The target is the GP-PDE domain-containing protein from Pseudoleptotrichia goodfellowii, possibly a single domain of it.

Target sequence: MIEVDVIKSTDGIYYAFHYGNEKRLLDRDKNIKEMPSEEIEEKEYINSIGERTGYKVERLDSILKYFEGKDVLINIDRAWEYFEELLTFFDKYNVKKQLVIKSSPKKEFLDIFEKHNVKYMYMLIVKDKKEIETALEYNNVNIVGFEIIAKDEKDDFFDDGFIKEI

Starting binder: EPNLFPVKNISESFEFEGKKKFRGKDVDVYINVFKDDEGELRIVILFLDEEKAEFFEKAKNLKL

Predicted structure:
């Protein structure tokens, strides 16, 4: 499974980039959210010693076209602010069996997934068991798993025999 | 071919895809265990089995 962090340009183009890493990865003080697509597409990634790599920030549509129909899961991260528009965007590609979209299980997000016709795989980002219980009350959301954030191996999540079986 | 560098900023410490027994039943799973940028432990569990709806119903009753 590969992970793709989503960000949207000022002119509405989706890119694979982790918000807040612009200085470390692009040597840029400006957030990608504040750039038009023309500006983003001029940038090159830098390596750990500050050298230009020749690699650029990739458009989300290019990534989807490349992996469409391949035997790979695509984990969509940091996309929750775009969910209402983004699910319709995904409908343009044959990726229903490949996308695993994640967020904390807020009502606003669960309602969007419940309303959307295509039932993309949804993964819960959770810190406690109660968040899982609340989300599982939704019957028409394709919940396929979770990402548990634990302090360490002694976290309360591991007191449940179910999680310990994992 | 799209450039995915750097698509993932998190070190992977464990990754598994295959069958695991849950309550005597084999379930297709994906598991990834890693530390995030803040040093917290993250555990990703995906249930890839067609019977996941039944499994989640049982999990509701057991309070995951």
């Amino acid at each position: 499974m590969i992970e793709v962090d989503v960000i949207k340009s000022t002119d509405g183009i989706y890119y694979a980039f982790h918000y807040g890493n612009e200085k470390r990865l692009l040597d840029r003080d400006k957030n990608i959210k504040e750039m038009p697509s023309e500006e983003i597409e001029e940038k090159e990634y830098i390596n750990s010693i500050g050298e230009r790599t020749g690699y650029k920030v990739e458009r989300l549509d290019s990534i989807l076209k490349y992996f469409e129909g391949k035997d790979v899961l695509i984990n969509i991260d940091r996309a929750w602010e775009y969910f209402e528009e983004l699910l319709t965007f995904f409908d343009k590609y044959n990726v229903k069996k490949q996308l695993v979209i994640k967020s904390s299980p807020k009502k606003e997000f669960l309602d969007i997934f419940e309303k959307h016709n295509v039932k993309y795989m949804y993964m819960l980002i959770v810190k406690d068991k109660k968040e899982i219980e609340t989300a599982l009350e939704y019957n028409n959301v394709n919940i396929v798993g979770f990402e548990i954030i634990a302090k360490d191996e002694k976290d309360d999540f591991f007191d449940d025999g179910f999680i310990k079986e994992i | 071919e799209p450039n995915l560098f750097p698509v993932k900023n998190i070190s992977e410490s464990f990754e598994f895809e295959g069958k695991k027994k849950f309550r005597g039943k084999d379930v297709d799973v994906y598991i990834n265990v890693f530390k995030d940028d803040e040093g917290e432990l993250r555990i990703v569990i995906l249930f890839l089995d067609e019977e996941k709806a039944e499994f989640f119903e049982k999990a509701k009753n057991l309070k995951l």

All structures and binding effects here are computational predictions, with no experimental measurements behind them.

## Variant 1: F5P

F5P, in the binder's N-terminal loop, leaves computed binding about the same. The phenylalanine rests against target Y45, but the proline variant cannot be placed reliably, so its contacts are unknown. The starting design remains the baseline.

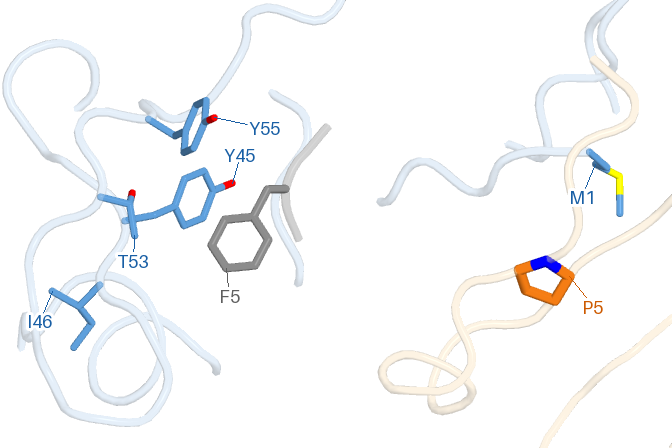
F5P overlaid on the earlier pose, with the old side chain gray, the new one orange and target residues, including Y45 and Y55, blue. Dashes in these pictures mark polar contacts in a single prediction; a bond that most other predictions lack is treated as absent in the text.

## Variant 2: P2L and V44T

Together, P2L and V44T are predicted to be harmless, with no gain to carry forward. Loop residue P2 touches target E58, I63 and Y66, while V44, in the binder's third strand, meets target M123 and E147. The new pose is too uncertain for comparison.

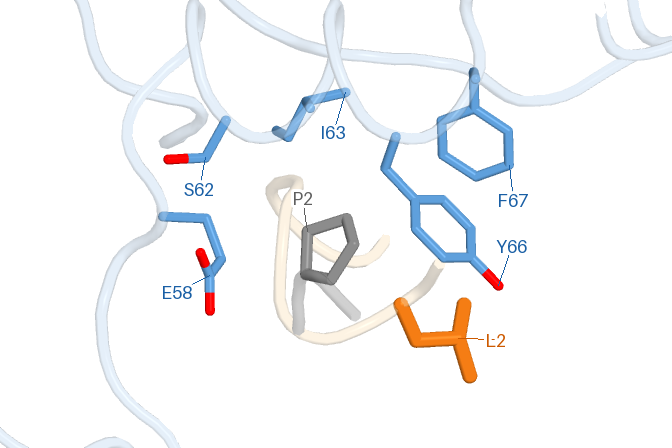
P2L on the earlier pose, with target E58, I63 and Y66.

## Variant 3: F55M

Predicted binding is stronger with the helix mutation F55M, which enters the baseline. The ring lay against target F162, whereas methionine only grazes target K97 and V144. Binder I45 now reaches F162, so the benefit may come from repacking around a more flexible side chain.

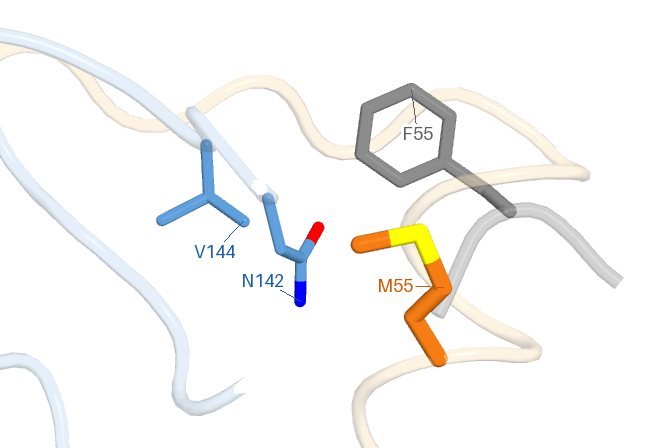
F55M in the new pose, with target N142 and V144.

## Variant 4: F5K

Computed binding goes down with F5K, and it is dropped. In this baseline, loop residue F5 has no consistent partner, and the lysine variant has no dependable pose. The contacts do not explain the loss.

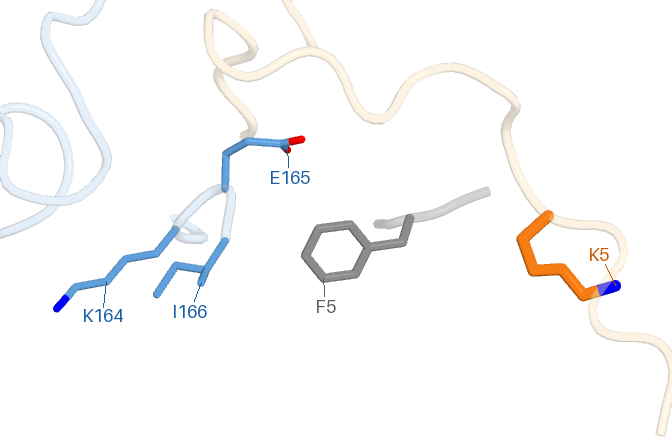
F5K on the earlier pose, with target K164, E165 and I166.

## Variant 5: K58A

K58A, in the helix, is predicted to be helpful and is kept. Neither residue touches the target steadily, but the pose shifts: binder F56 gains target I132, and binder F22 leaves target F162. The effect seems indirect, perhaps reflecting alanine's preference for helices.

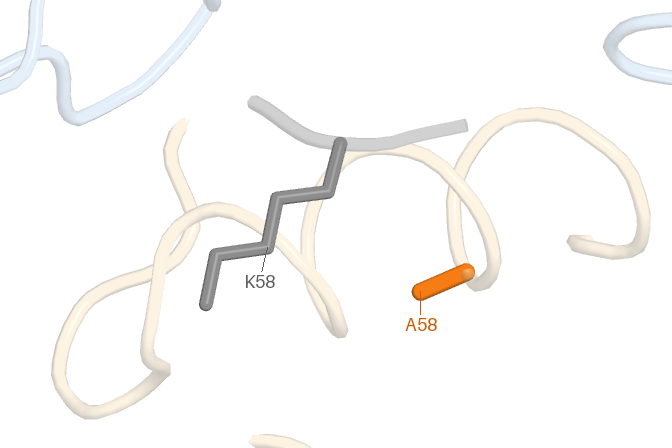
K58A in the new pose, with no target residue near enough to draw.

## Variant 6: A59L and K60R

The helix pair A59L and K60R makes predicted binding weaker, so the baseline stands. Both original residues touch target F162. Leucine keeps that contact and adds target F146, while arginine moves to target L136 and hydrogen-bonds to its backbone. Binder F56 loses target I132, suggesting that the extra bulk disturbs the helix's fit, though neither mutation can be singled out.

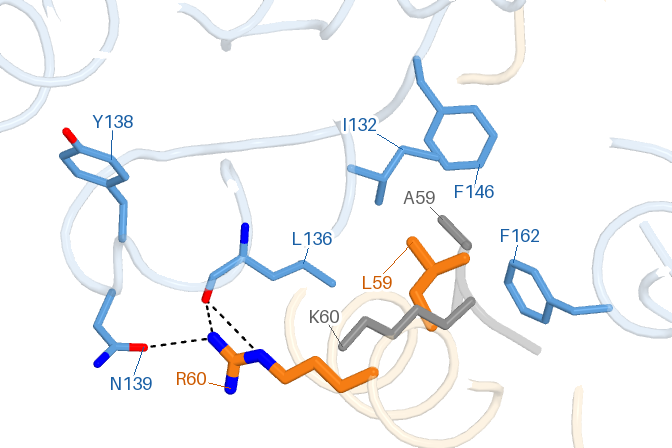
A59L and K60R in the new pose, with target I132, L136, F146 and F162.

## Variant 7: A59Y

A59Y is predicted to be harmful and is discarded. Alanine touches only target F162, while tyrosine also reaches I132 and F146. Both variants that enlarge this helix position fare worse despite new contacts, so a small residue may let the helix sit better.

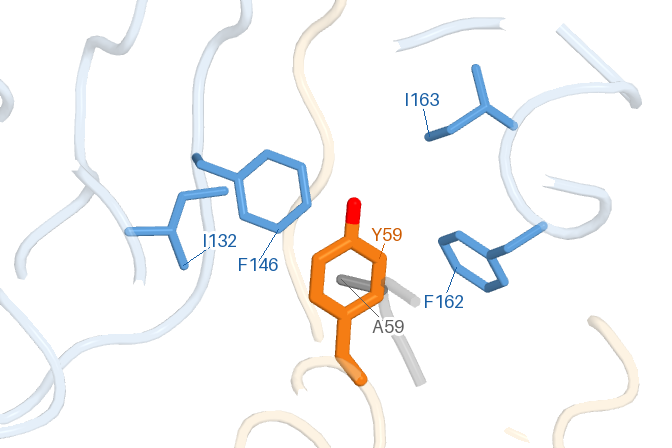
A59Y in the new pose, with target I132, F146 and F162.

## Variant 8: F56I

With F56I, computed binding goes down, and phenylalanine stays. The ring contacts target I132, E133, L136 and F162. Isoleucine retains L136 but trades the others for I143, V144 and F146. Its beta-branched shape may suit the binder's helix or this surface less well.

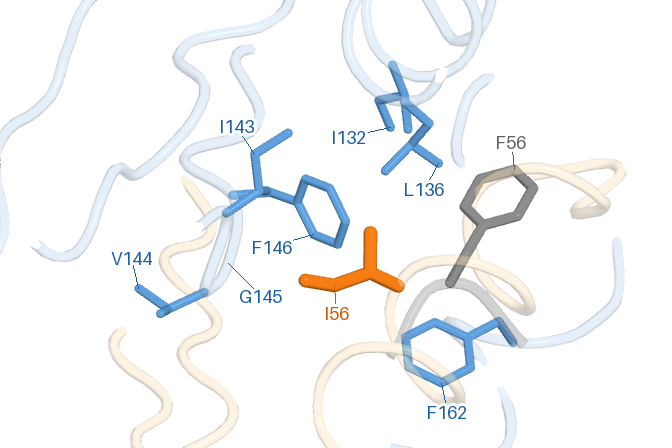
F56I with target I132, L136, V144, F146 and F162.

## Variant 9: K63R

K63R, in the C-terminal loop, is predicted to be harmless but no improvement, and is not kept. Both residues lie against target E165, consistent with one long, positive side chain standing in for another.

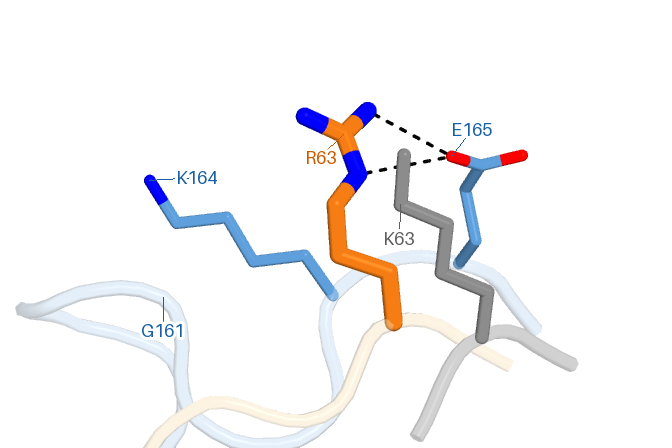
K63R with target G161, K164 and E165.

## Variant 10: E1D

Predicted binding is far weaker with E1D, which is rejected. The binder's terminal glutamate leans on target Y66. Aspartate has the same charge and less reach, but without a reliable pose the size of the loss is unexplained.

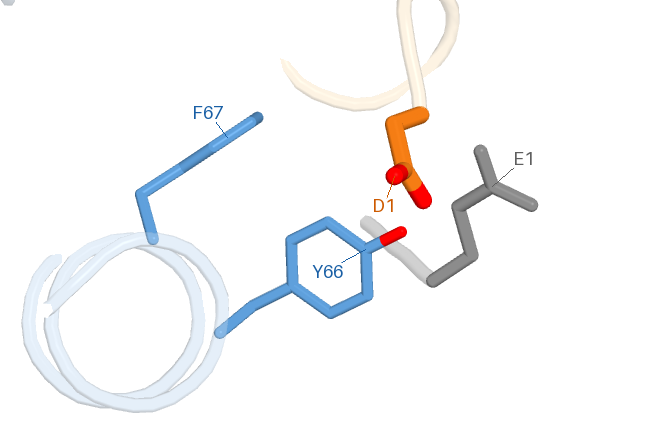
E1D on the earlier pose, with target Y66 and F67.

## Variant 11: F5T and Y30F

Combining F5T and Y30F sends computed binding sharply down, and neither is retained. In the baseline, loop residue F5 touches target Y45 and Y55, and Y30, in the second strand, touches target M1. Losing aromatic packing or the tyrosine hydroxyl could matter, but the new pose is uncertain and the effects cannot be separated.

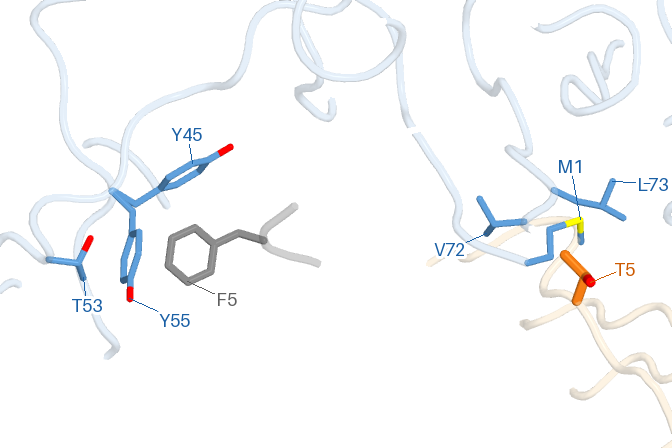
F5T on the earlier pose, with target Y45 and Y55.

## Variant 12: L4F

Predicted binding hardly changes with L4F, and the baseline holds. The loop leucine nestles against target V4, I63 and F67, whereas phenylalanine finds no steady partner. The pose shifts, and binder E1 and P2 also lose contacts. Why these losses cost so little is unclear.

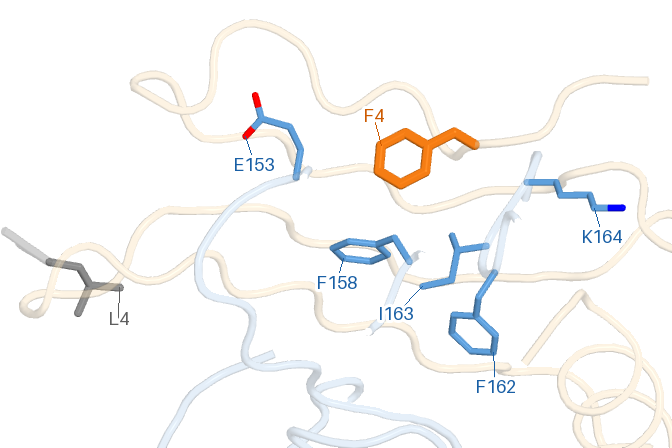
L4F in the new pose, with target F158, F162 and I163.

## Variant 13: E17L

Predicted binding is far stronger with E17L, in the first strand, making this the baseline. Neither residue holds a steady target contact here. The pose shifts: binder P2 gains target S62, and binder N3 meets target E58 and hydrogen-bonds to the K56 backbone. Other contacts go, including binder Y30 with target M1. Replacing a charge with a hydrophobic group may favor this arrangement indirectly.

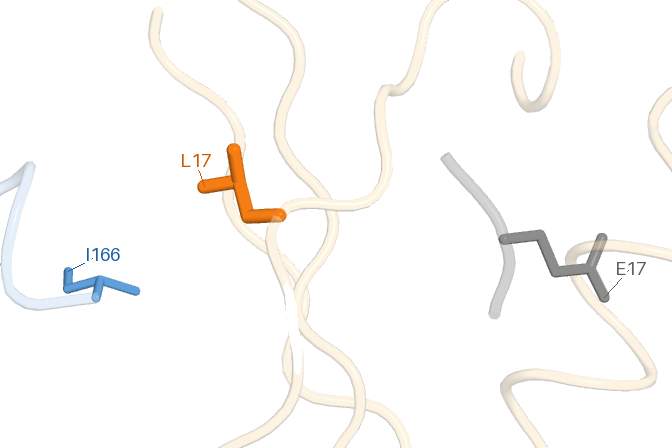
E17L in the new pose, with target I166.

## Variant 14: K8L and R42M

K8L with R42M is predicted to be harmful, and both are dropped. Loop residue K8 shares a backbone hydrogen bond with target E3. Leucine instead touches target I2 and I63, while binder N9 takes over the bond and binder P2 loses contacts, suggesting a slipped loop. In the third strand, methionine still touches target E147 and I149 but cannot make arginine's salt bridge to E147. Either change could be responsible.

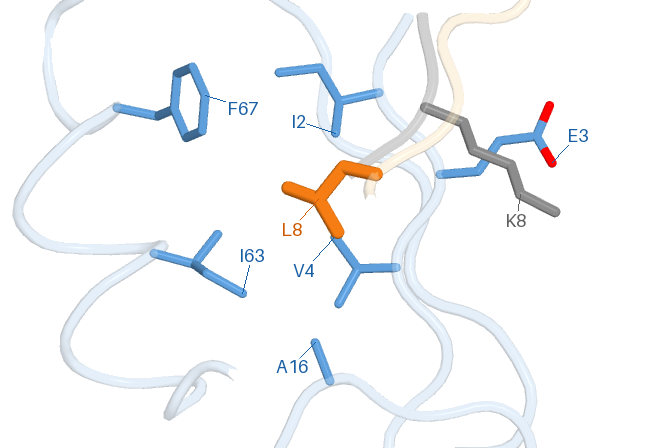
K8L in the new pose, with target I2, E3 and I63.

## Variant 15: V33I

Computed binding stays about level with V33I, leaving the baseline as it is. Neither side chain at this second-strand position consistently reaches the target, which fits the lack of effect.

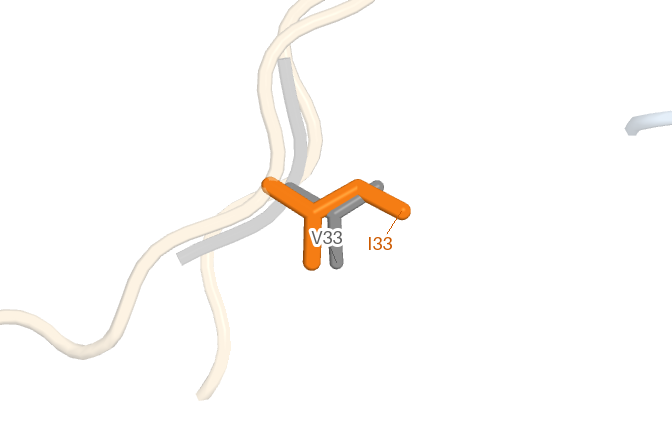
V33I, with no target residue close enough to show.

## Variant 16: F22W and F56W

F22W and F56W are jointly predicted to be harmless, but bring no gain and are not adopted. Position 22, in the first strand, keeps target L136 and F146 and adds a hydrogen bond to the I143 backbone. Helix position 56 keeps target M1 and L73. Binder S11 loses its backbone bond to target M1, possibly offsetting the new one.

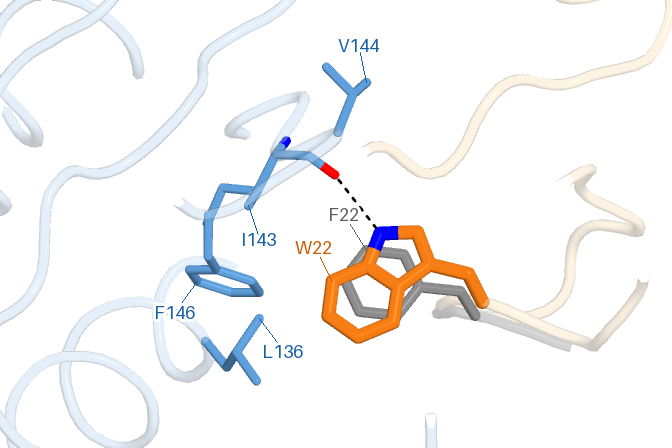
F22W with target L136, I143 and F146.

## Variant 17: L4M and L41Y

L4M plus L41Y leaves predicted binding essentially unchanged, and the baseline stays. In the loop, methionine preserves leucine's contacts with target Y66 and F67. In the third strand, tyrosine keeps the backbone bond to target A150 and the packing with E153 and F158, and adds D152. Both sites seem to tolerate these replacements.

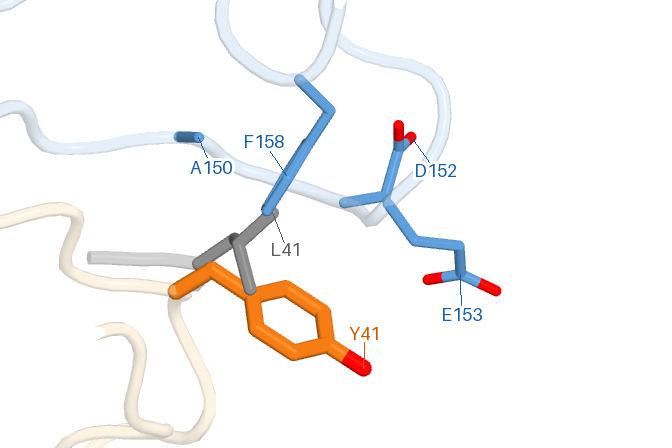
L41Y with target A150, D152, E153 and F158.

## Variant 18: V44A and F56L

Computed binding goes up with V44A and F56L, and both join the baseline. Third-strand V44 rests on target M123 and E147, which alanine merely brushes. In the helix, leucine keeps target M1 but gives up L73. Meanwhile, binder F14 gains target M1, binder F34 gains target E147, and binder K20 bonds to the target I163 backbone. Smaller side chains may let other residues settle in, though neither mutation can be credited alone.

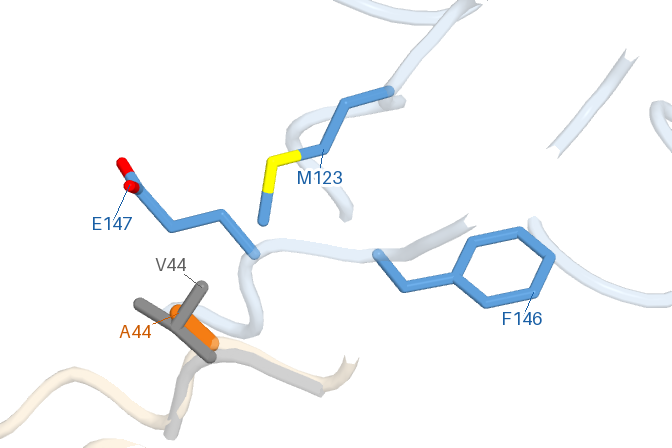
V44A with target M123, F146 and E147.

## Variant 19: V7K

V7K gives weaker predicted binding and is not kept. The loop valine sits against target I2, I63 and F67, while lysine retains only I63. Binder S11 also loses its backbone bond to target M1. A charged group probably fits this hydrophobic patch poorly.

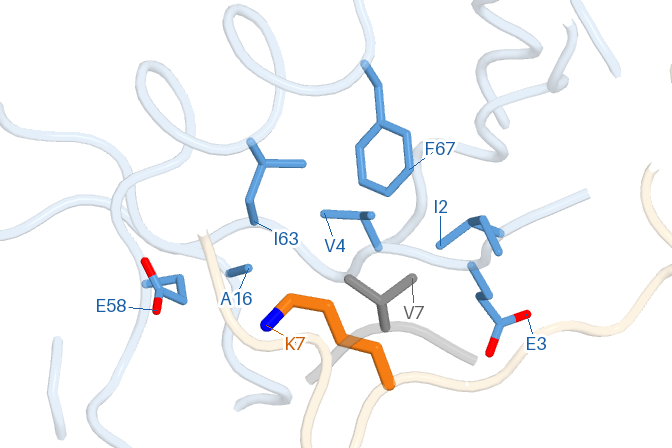
V7K with target I2, I63 and F67.

## Final design

The best design carries E17L, V44A, F55M, F56L and K58A. Its predicted binding is far stronger than the starting binder's, and its interface is modelled with confidence.

Final binder: EPNLFPVKNISESFEFLGKKKFRGKDVDVYINVFKDDEGELRIAILFLDEEKAEMLEAAKNLKL

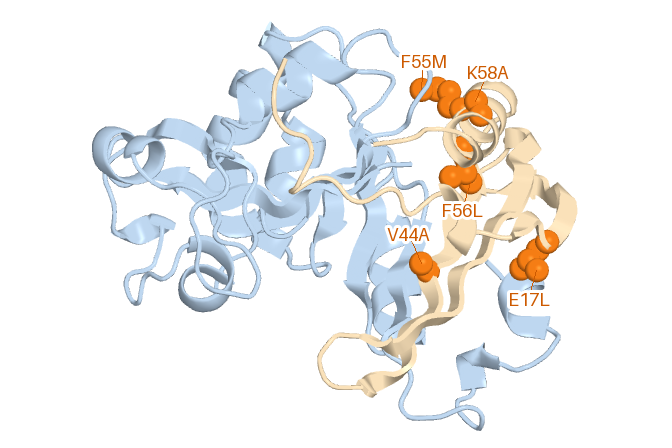
The final complex, with the target pale blue, the binder pale orange and mutated side chains as orange spheres.

## What the predictions favor

The predictions favor two stretches of backbone pairing. Binder L41, I43, I45 and F47 bond to target A150, I148, F146 and V144, while binder K8, I10 and S11 pair with the target's N-terminus. Along the strand, hydrophobic side chains cover target F146, F157 and F158, and binder R42 supplies a positive charge for target E147. In the loop, nonpolar P2, L4 and V7 cover the target's I63, Y66 and F67 patch, and polar N3 bonds to target K56 and E58.

Elsewhere, the final model places binder L17 against target I163 and aromatic F22 against target L136 and F146. Flexible M55 lies on target V72 and L73. Alanine is favored at binder positions 58 and 59, as is the combination of alanine at 44 with leucine at 56.

The predictions argue against lysine at binder positions 5 or 7, aspartate at 1, isoleucine at 56 and tyrosine at 59, and against the pairs A59L/K60R, F5T/Y30F and K8L/R42M. Several of these results come from earlier poses and may not transfer to the final one. On this target, added bulk and extra contacts alone are poor guides to predicted binding.